The target is a four helix bundle protein from a Bdellovibrionales bacterium: MKQNDSKYRFRSLDLAVEFCQQVKLLKLPIHLRDQMLRASSSVALNLAEGSGKPSPKDKKRFYSIALGSLRECQAIMRIEGIEDLKLLDLTDHLGASIYKLTLAT

The starting design is a 78-residue minibinder: MTLEERVRKLIYKIDETYEDFDKEDQKQADKVVFSLGKILVLLALSDDAGEQIEKHLKKVNKILEKNPKLRKIYEEVQ

Predicted starting complex, target first:
């Protein structure tokens, strides 16, 4: 049976890269900016890592780490009161896409 | 097209065909998508990643040289 994660891995990678690019544009205190850049890059890096793993168990592990990193980004956004609807919508779509990856794997 | 745009289009076209590949071609496609995904992340995160991007491009090119189905998709993006 064909793996189904190919449907969502491109979508998730594409959204995660866009998210990283938007994070670079955020005006945050330096400490939170550094933390946000690390967490958002962790989303993208773990999605890329999981996409290359042959084992569904390994794929799920990396995709779960990516989702946790996204939750960290969302927490920082709440702390800083970020209300940018485009960015909030992007994190919602990214989270849904990563979750679907974990189900398809 | 920029490198970023070409990489995105290549991933998209590989994944569009992915379900029709046999198991071995799927494994090679996964390696290509992995390296292309790393390139996208490097482009998003760093202005100084040219050497690392080149290394991943070389990995992709080595696979394309030996896989006609993936090579054909690459040529369609060019």
């Amino acid at each position: 049976m064909k793996q189904n994660d190919s449907k969502y891995r491109f979508r998730s990678l594409d959204l995660a890269v866009e998210f990283c690019q938007q994070v670079k544009l955020l005006k945050l205190p330096i400490h939170l900016r550094d933390q946000m850049l690390r967490a958002s890059s962790s989303v993208a890096l773990n999605l890329a890592e999981g996409s290359g793993k042959p084992s569904p168990k390994d794929k799920k592990r990396f995709y779960s780490i990516a989702l946790g990193s996204l939750r960290e980004c969302q927490a920082i956004m709440r702390i800083e009161g970020i209300e940018d609807l485009k960015l909030l919508d992007l994190t919602d779509h990214l989270g849904a896409s990563i979750y679907k990856l974990t189900l398809a794997t | 097209m920029t490198l970023e745009e070409r990489v995105r289009k290549l991933i998209y076209k590989i994944d569009e065909t992915y379900e029709d590949f046999d198991k071995e071609d799927q494994k090679q496609a996964d390696k290509v998508v992995f390296s292309l995904g790393k390139i996208l992340v490097l482009l998003a995160l760093s202005d100084d990643a040219g050497e690392q991007i080149e290394k991943h491009l070389k990995k992709v090119n080595k696979i394309l040289e030996k896989n006609p189905k993936l090579r054909k998709i690459y040529e369609e993006v060019q």

The site spans two target helices. One carries Phe10, Leu13, Val17 and Cys20 among the charged Arg9, Asp14 and Lys24. The other offers Leu45 and Glu49 amid the small Ser41, Ala44, Ala48, Ser51 and Gly52.

Every structure and change in binding here is predicted, not measured. Swaps are always in the binder, and each trial is compared with the parent sequence, the best design so far.

## Trial 1: positions 15 and 44

The starting design has no reliable placement on the target, so its contacts are unknown. What happens when Asp15Asn removes a charge from its first helix and Ala44Gly a methyl group from its second?

The result is a poorer predicted binder, also unplaced. Glycine may loosen the helix, but the two effects cannot be separated.

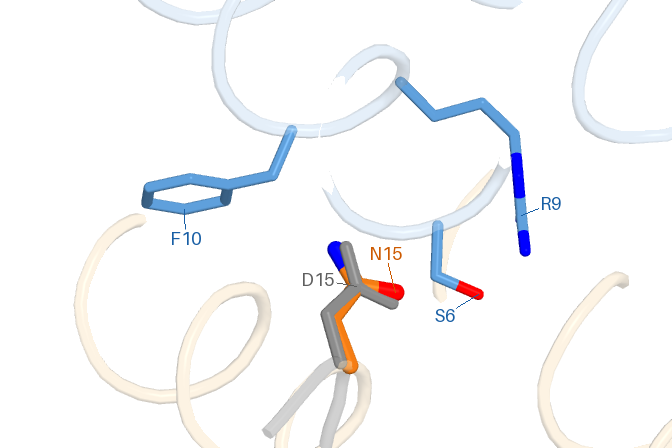
Asp15Asn is shown with the old side chain in gray, the new one in orange, and target Ser6, Arg9 and Phe10 in blue. These views use one predicted model apiece and draw its polar contacts as dashes; the text counts only contacts that most of the models share.

## Trial 2: positions 18 and 38

Does an arginine on each helix help, through Tyr18Arg and Lys38Arg?

No, this is a poorer predicted binder. Its position on the target remains uncertain, leaving no contacts to explain why.

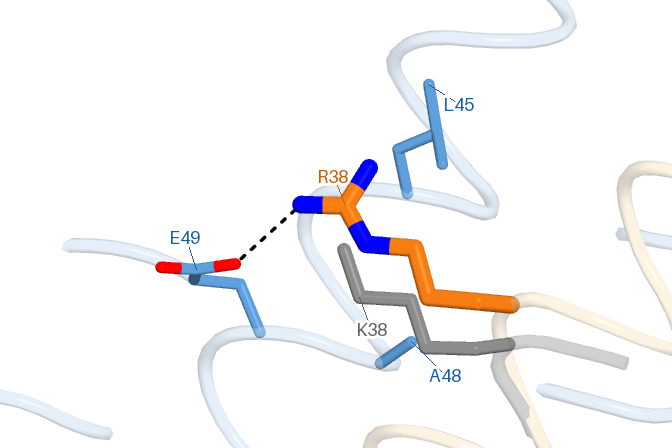
Lys38Arg is shown with target Leu45, Ala48 and Glu49.

## Trial 3: positions 8 and 15

What if Asp15Asn is paired with Arg8Lys, which keeps a positive charge on the first helix but changes its shape?

The pair makes a poorer predicted binder. Without a dependable model of the complex, the cause stays open.

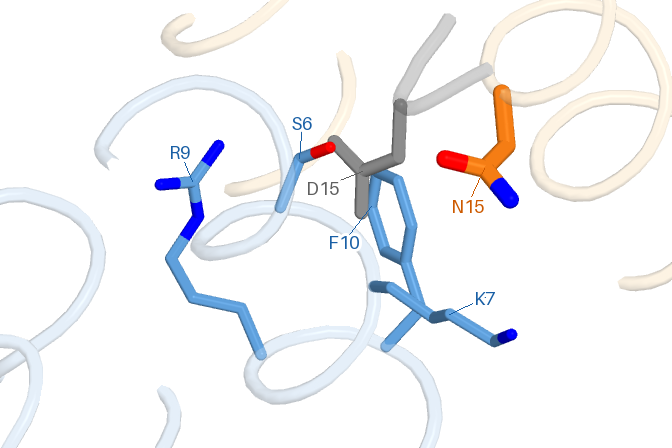
Asp15Asn appears with target Ser6, Lys7, Arg9 and Phe10.

## Trial 4: position 30

How does Asp30Gln fare, trading an acid on the second helix for a longer, neutral amide?

It too is a poorer predicted binder with no settled placement. The charge may be useful, though no contact here shows it.

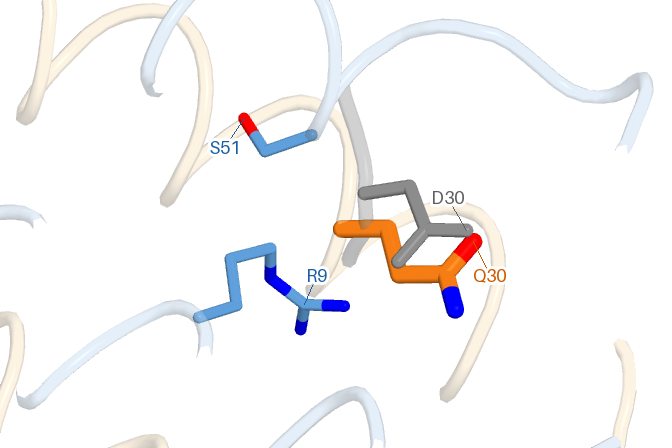
Asp30Gln is drawn with target Arg9 and Ser51.

## Trial 5: positions 44 and 46

Ala44Glu adds an acid late in the second helix, and Ser46Tyr a ring in the following loop. Is the extra bulk welcome?

Apparently not, as the design is a poorer predicted binder. It cannot be placed reliably either, so the starting design remains the parent sequence.

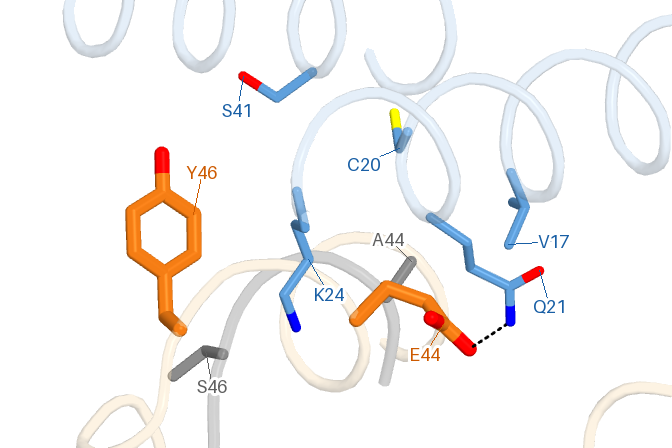
Ala44Glu and Ser46Tyr appear with target Val17, Cys20, Gln21, Lys24 and Ser41.

## Trial 6: position 40

Leu40Tyr replaces an aliphatic side chain on the second helix with a ring bearing a hydroxyl. What follows?

A far better predicted binder emerges, with a well-defined position on the target. Tyr40 rests against target Leu13 and Val17 and hydrogen bonds to Asp14. Tyrosine probably suits this spot because it can cover a hydrophobic patch while meeting the acid at its edge. This becomes the parent sequence.

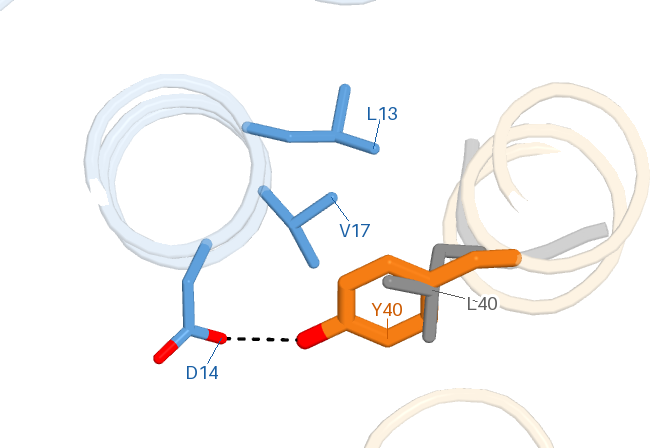
Leu40Tyr is shown with target Leu13, Asp14 and Val17.

## Trial 7: positions 44 and 45

Binder Ala44 now touches target Val17 and makes a backbone hydrogen bond to Lys24, while binder Leu45 lies against target Cys20 and Ser41. Can Ala44Gln and Leu45Gln build on that?

They give a far poorer predicted binder that loses its defined placement. Polar amides may be ill suited to this largely nonpolar patch, although either swap could be responsible.

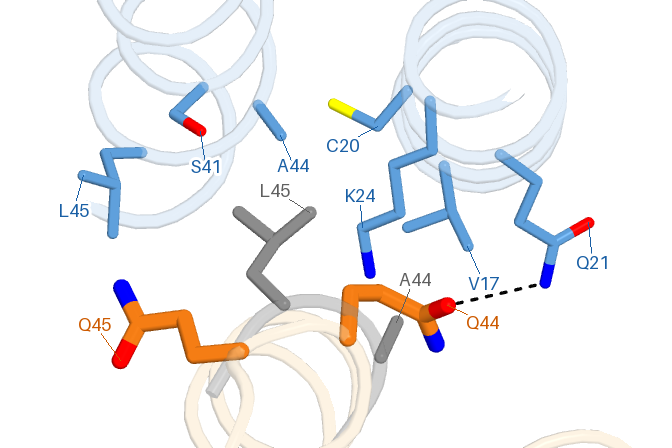
Binder swaps Ala44Gln and Leu45Gln appear with target Val17, Cys20, Gln21, Lys24, Ser41, Ala44 and Leu45.

## Trial 8: position 8

Binder Arg8 lies along target Phe10 and Asp14, forming a salt bridge with the latter. Does Arg8Lys serve as well?

Lysine makes a poorer predicted binder. It keeps the salt bridge and the Phe10 contact but no longer packs against Asp14, suggesting that arginine's broad, flat guanidinium group supplies more than charge.

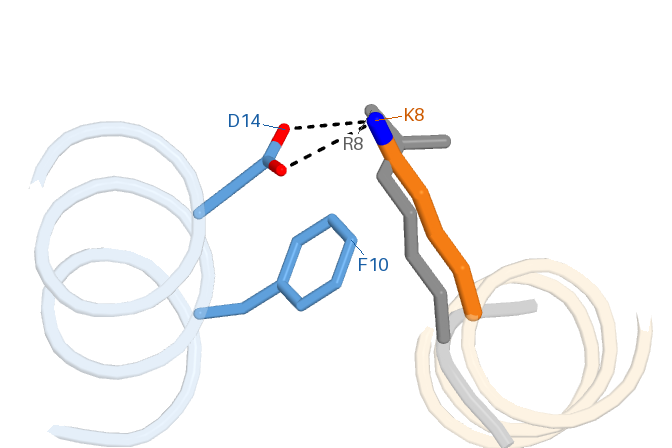
Arg8Lys is drawn with target Phe10 and Asp14.

## Trial 9: positions 8 and 41

Binder Val41 reaches both target helices, at Leu13, Ala44 and Leu45. What does Val41Ala do alongside Arg8Lys, the swap facing target Phe10 and Asp14?

This is a much poorer predicted binder, with no dependable placement. The drop exceeds that of Arg8Lys alone, so alanine probably leaves a gap that valine fills.

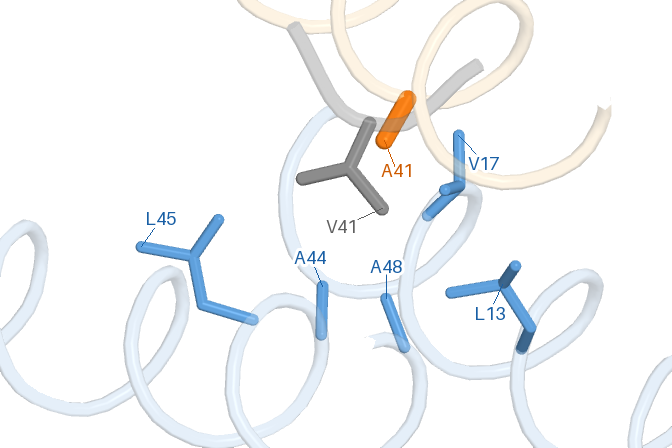
Val41Ala appears with target Leu13, Val17, Ala44, Leu45 and Ala48.

## Trial 10: positions 15 and 34

Binder Asp15 touches target Ser6 and forms a salt bridge with Arg9, and binder Phe34 covers target Ala48, Glu49 and Gly52. What comes of Asp15Thr with Phe34Thr?

The design is a far better predicted binder, and both swaps enter the parent sequence. Thr15 only grazes target Ser6 and Phe10. Thr34 sits against target Ala48 and hydrogen bonds to Ser51 and the backbone of Ala48 and Gly52. Elsewhere, binder Ala44 shifts from target Val17 to Gln21, and binder Val41 leaves target Leu13. A compact residue at 34 may fit this flat surface more closely, but neither swap is tested alone.

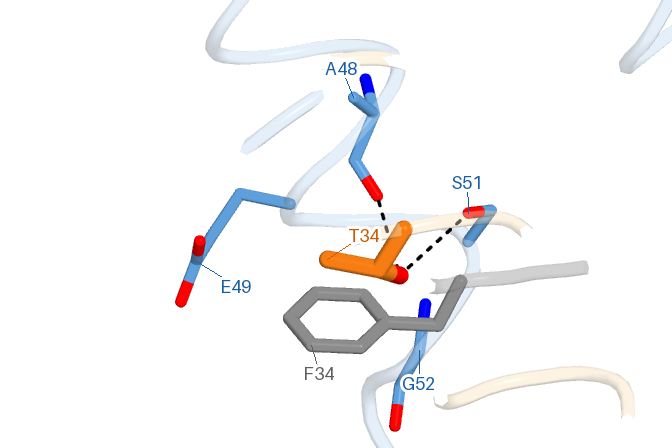
Phe34Thr is shown with target Ala48, Glu49, Ser51 and Gly52.

## Trial 11: position 8

In the new parent sequence, Arg8 still meets target Phe10 and Asp14. Is Arg8Lys tolerated in this setting?

Here it yields a far poorer predicted binder. Lysine retains only the salt bridge, and binder Tyr40 loses target Leu13. Arginine's packing may help hold the neighboring contacts in place.

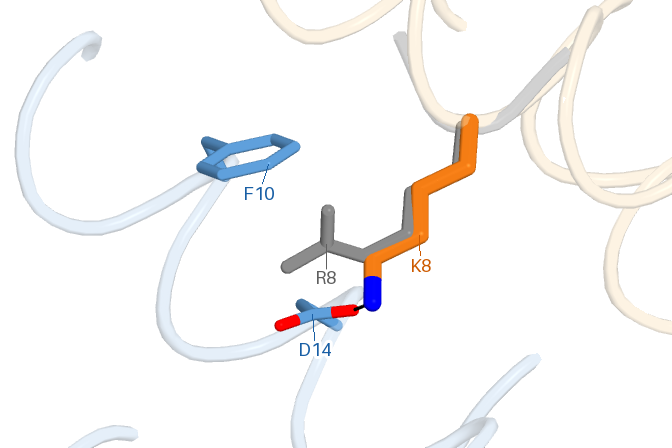
Arg8Lys appears with target Phe10 and Asp14.

## Trial 12: positions 11 and 34

Binder Ile11 touches target Phe10 and Leu13, while binder Thr34 hydrogen bonds to target Ala48, Ser51 and Gly52. What if Ile11Val shrinks one and Thr34Leu enlarges the other?

A much poorer predicted binder results. Val11 reaches only Phe10, and Leu34 touches Gly52 without the hydrogen bonds. Binder Tyr18 also loses target Ser6. Reduced packing at 11, excess bulk at 34, or both could be the cause.

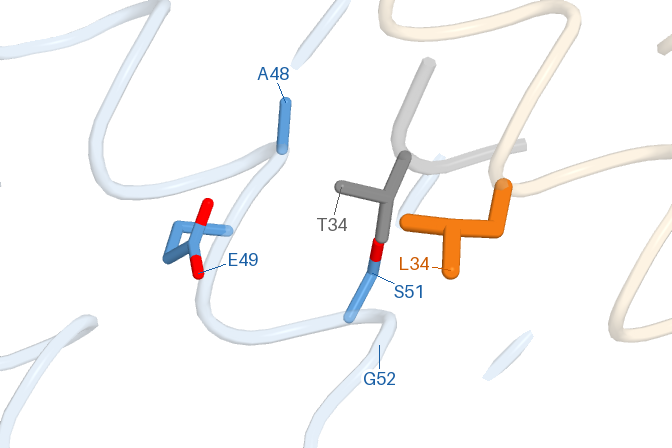
Thr34Leu is drawn with target Ala48, Glu49, Ser51 and Gly52.

## Trial 13: positions 18 and 38

Binder Tyr18 lies against target Ser6 and Arg9, and binder Lys38 forms a salt bridge with target Glu49. How do the less polar Tyr18Phe and Lys38Leu fare?

Together they make a better predicted binder and are carried forward. Phe18 just brushes Ser6, while Leu38 rests on target Ala48. Binder Thr34 trades its hydrogen bonds to target Ser51 and Gly52 for one to Arg9, which binder Val33 now also touches, and the Leu45 residues of the two chains meet. The added packing plausibly outweighs the lost salt bridge, though the credit belongs to the pair.

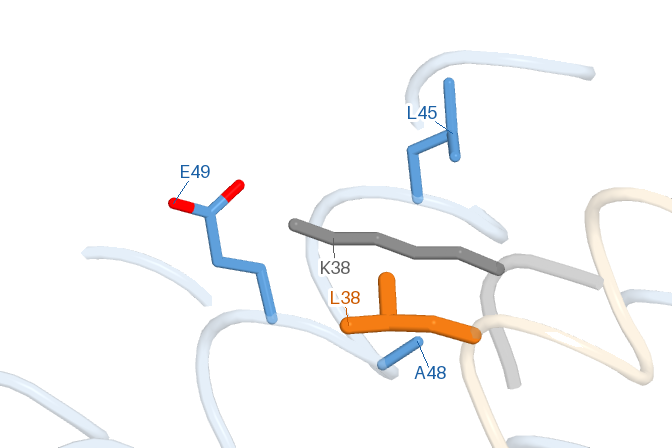
Lys38Leu appears with target Leu45, Ala48 and Glu49.

## Trial 14: positions 28 and 34

On the binder's second helix, Gln28 has no lasting target contact, while Thr34 meets target Arg9 and Gly52. What happens with Gln28Asp and Thr34Phe, which restores the original ring?

The outcome is a far poorer predicted binder. Phe34 lies on target Ser51 and Gly52, without the Arg9 hydrogen bond. Binder Tyr40 moves off target Leu13 onto Phe10 and Asp14, and binder Tyr12 gains a hydrogen bond to that aspartate. The ring may push the interface out of register, though Gln28Asp could contribute.

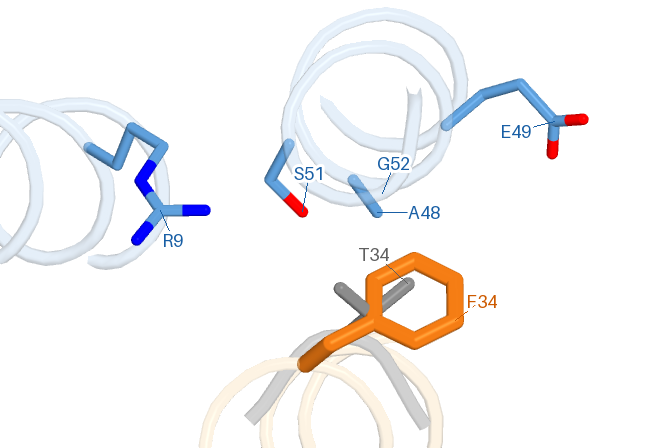
Thr34Phe is shown with target Arg9, Ala48, Glu49, Ser51 and Gly52.

## Trial 15: positions 12 and 34

Tyr12Met replaces a ring touching target Phe10, and Thr34Val removes the hydroxyl from a residue that hydrogen bonds to target Arg9. Does it matter?

Hardly: this is about as good a predicted binder as the parent sequence, which is retained. Met12 still touches Phe10, and Val34 fits against target Ser51 and Gly52. Since valine resembles threonine in shape, compactness may count for more at 34 than hydrogen bonding.

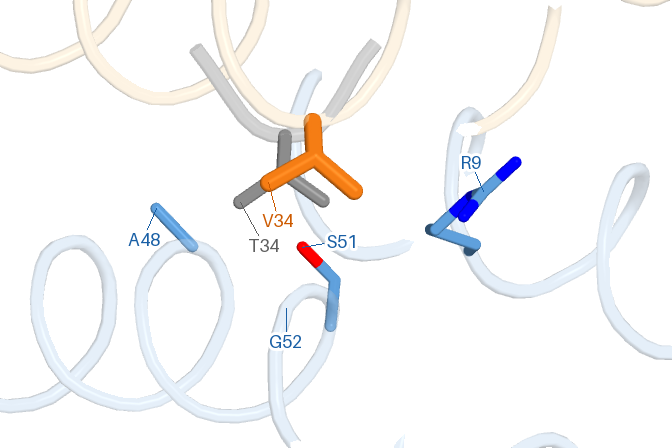
Thr34Val appears with target Arg9, Ala48, Ser51 and Gly52.

## Trial 16: position 8

What does Arg8Glu do, reversing the charge of the residue that meets target Phe10 and Asp14?

It produces a far poorer predicted binder that cannot be placed reliably. Glutamate probably repels Asp14 while also giving up arginine's packing.

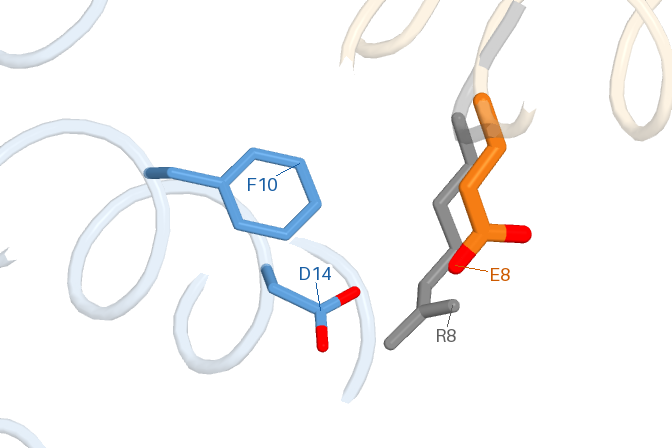
Arg8Glu is drawn with target Phe10 and Asp14.

## Trial 17: positions 18 and 44

Binder Phe18 scarcely reaches target Ser6, and binder Ala44 makes only its backbone hydrogen bond to target Lys24. Is there room for Phe18Asn and Ala44Leu?

The design is a much poorer predicted binder. Leu44 keeps that bond and adds target Val17, but Asn18 has no stable partner. Binder Glu4 loses its hydrogen bond to target Gln21, and binder Val33 and Thr34 lose target Arg9. One added contact may come at the price of shifting the whole binder.

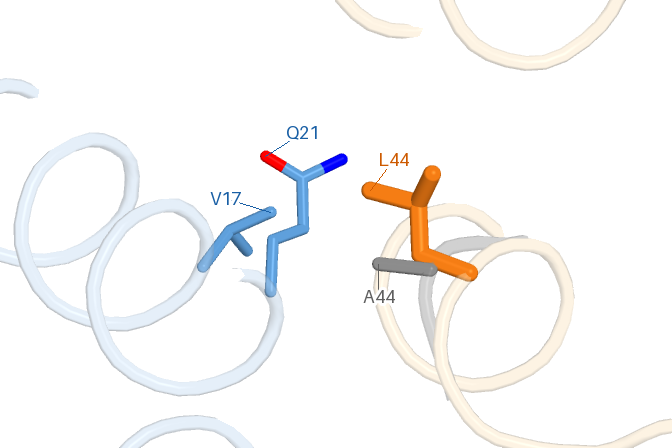
Binder swap Ala44Leu appears with target Val17 and Gln21.

## Trial 18: positions 40 and 44

Binder Tyr40 engages target Leu13, Asp14 and Val17, a turn from binder Ala44 and its backbone bond to target Lys24. Could Tyr40Arg, offering Asp14 an opposite charge, work with Ala44Gly?

No, the pair gives a far poorer predicted binder whose position is uncertain. Arginine likely covers the hydrophobic patch less well, and glycine may weaken the helix.

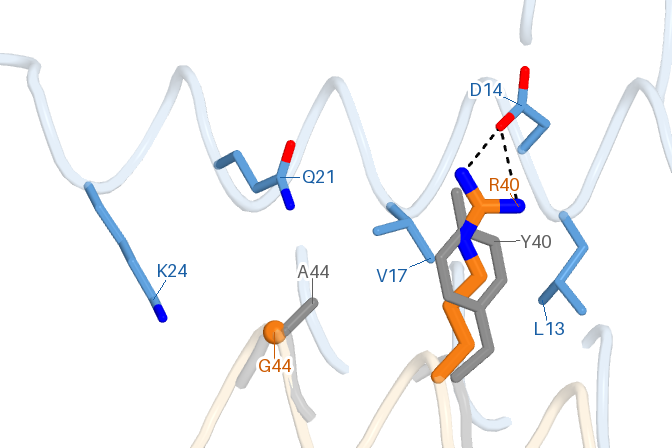
Tyr40Arg and Ala44Gly are shown with target Leu13, Asp14, Val17, Gln21 and Lys24.

## Trial 19: positions 30 and 45

Binder Asp30 forms a salt bridge with target Arg9, and binder Leu45 nestles among target Cys20, Ser41 and Leu45. What follows from Asp30Tyr and Leu45Ala?

This is a far poorer predicted binder. Tyr30 only skims target Arg9 and Ser51, Ala45 no longer reaches target Leu45, and binder Val33 and Thr34 lose Arg9 too. Lost charge pairing and thinner packing may both contribute.

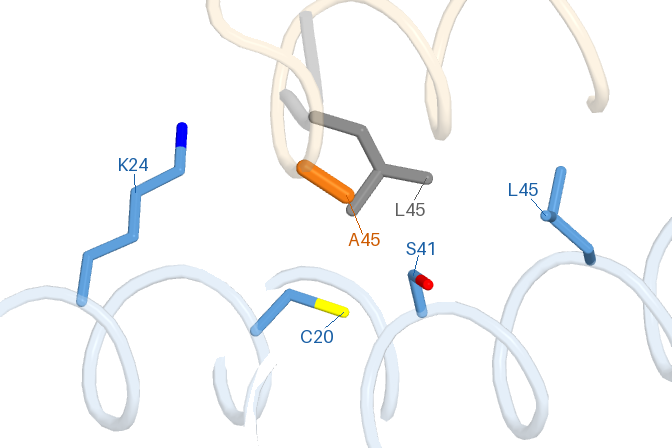
Binder swap Leu45Ala appears with target Cys20, Lys24, Ser41 and Leu45.

## What the target wants

The best design, from trial 13, carries Asp15Thr, Tyr18Phe, Phe34Thr, Lys38Leu and Leu40Tyr and is a far better predicted binder than the start: MTLEERVRKLIYKITETFEDFDKEDQKQADKVVTSLGLIYVLLALSDDAGEQIEKHLKKVNKILEKNPKLRKIYEEVQ

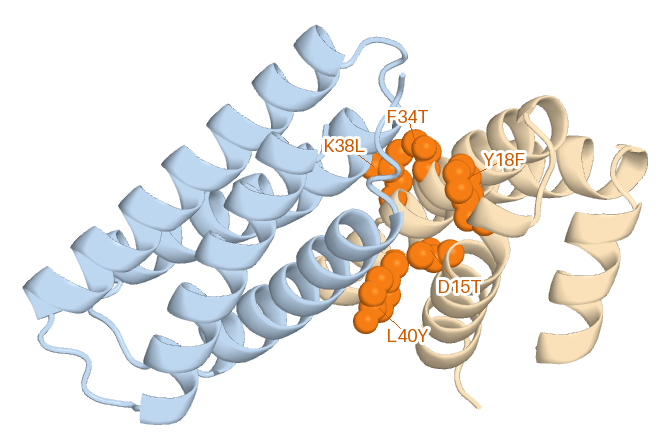
The final complex shows the target in pale blue and the binder in pale orange, with side chains that differ from the start as orange spheres.

The predictions most clearly favor two binder residues, each tested by single swaps. Tyrosine at 40 covers target Leu13 and Val17 while hydrogen bonding to Asp14. Arginine at 8 pairs with the same aspartate and lies against target Phe10, a role that neither lysine nor glutamate fills as well.

Paired swaps give less certain guidance. The predictions favor aliphatic side chains at binder positions 38, 41 and 45, with Leu, Val and Leu covering the target surface from Ala48 to Cys20. They also favor a compact threonine or valine at 34, facing target Gly52, an acid at 30 for target Arg9, and alanine at 44. They weigh against bulk at 34, larger residues or glycine at 44, trimming 41 or 45 to alanine, and a polar amide at 45.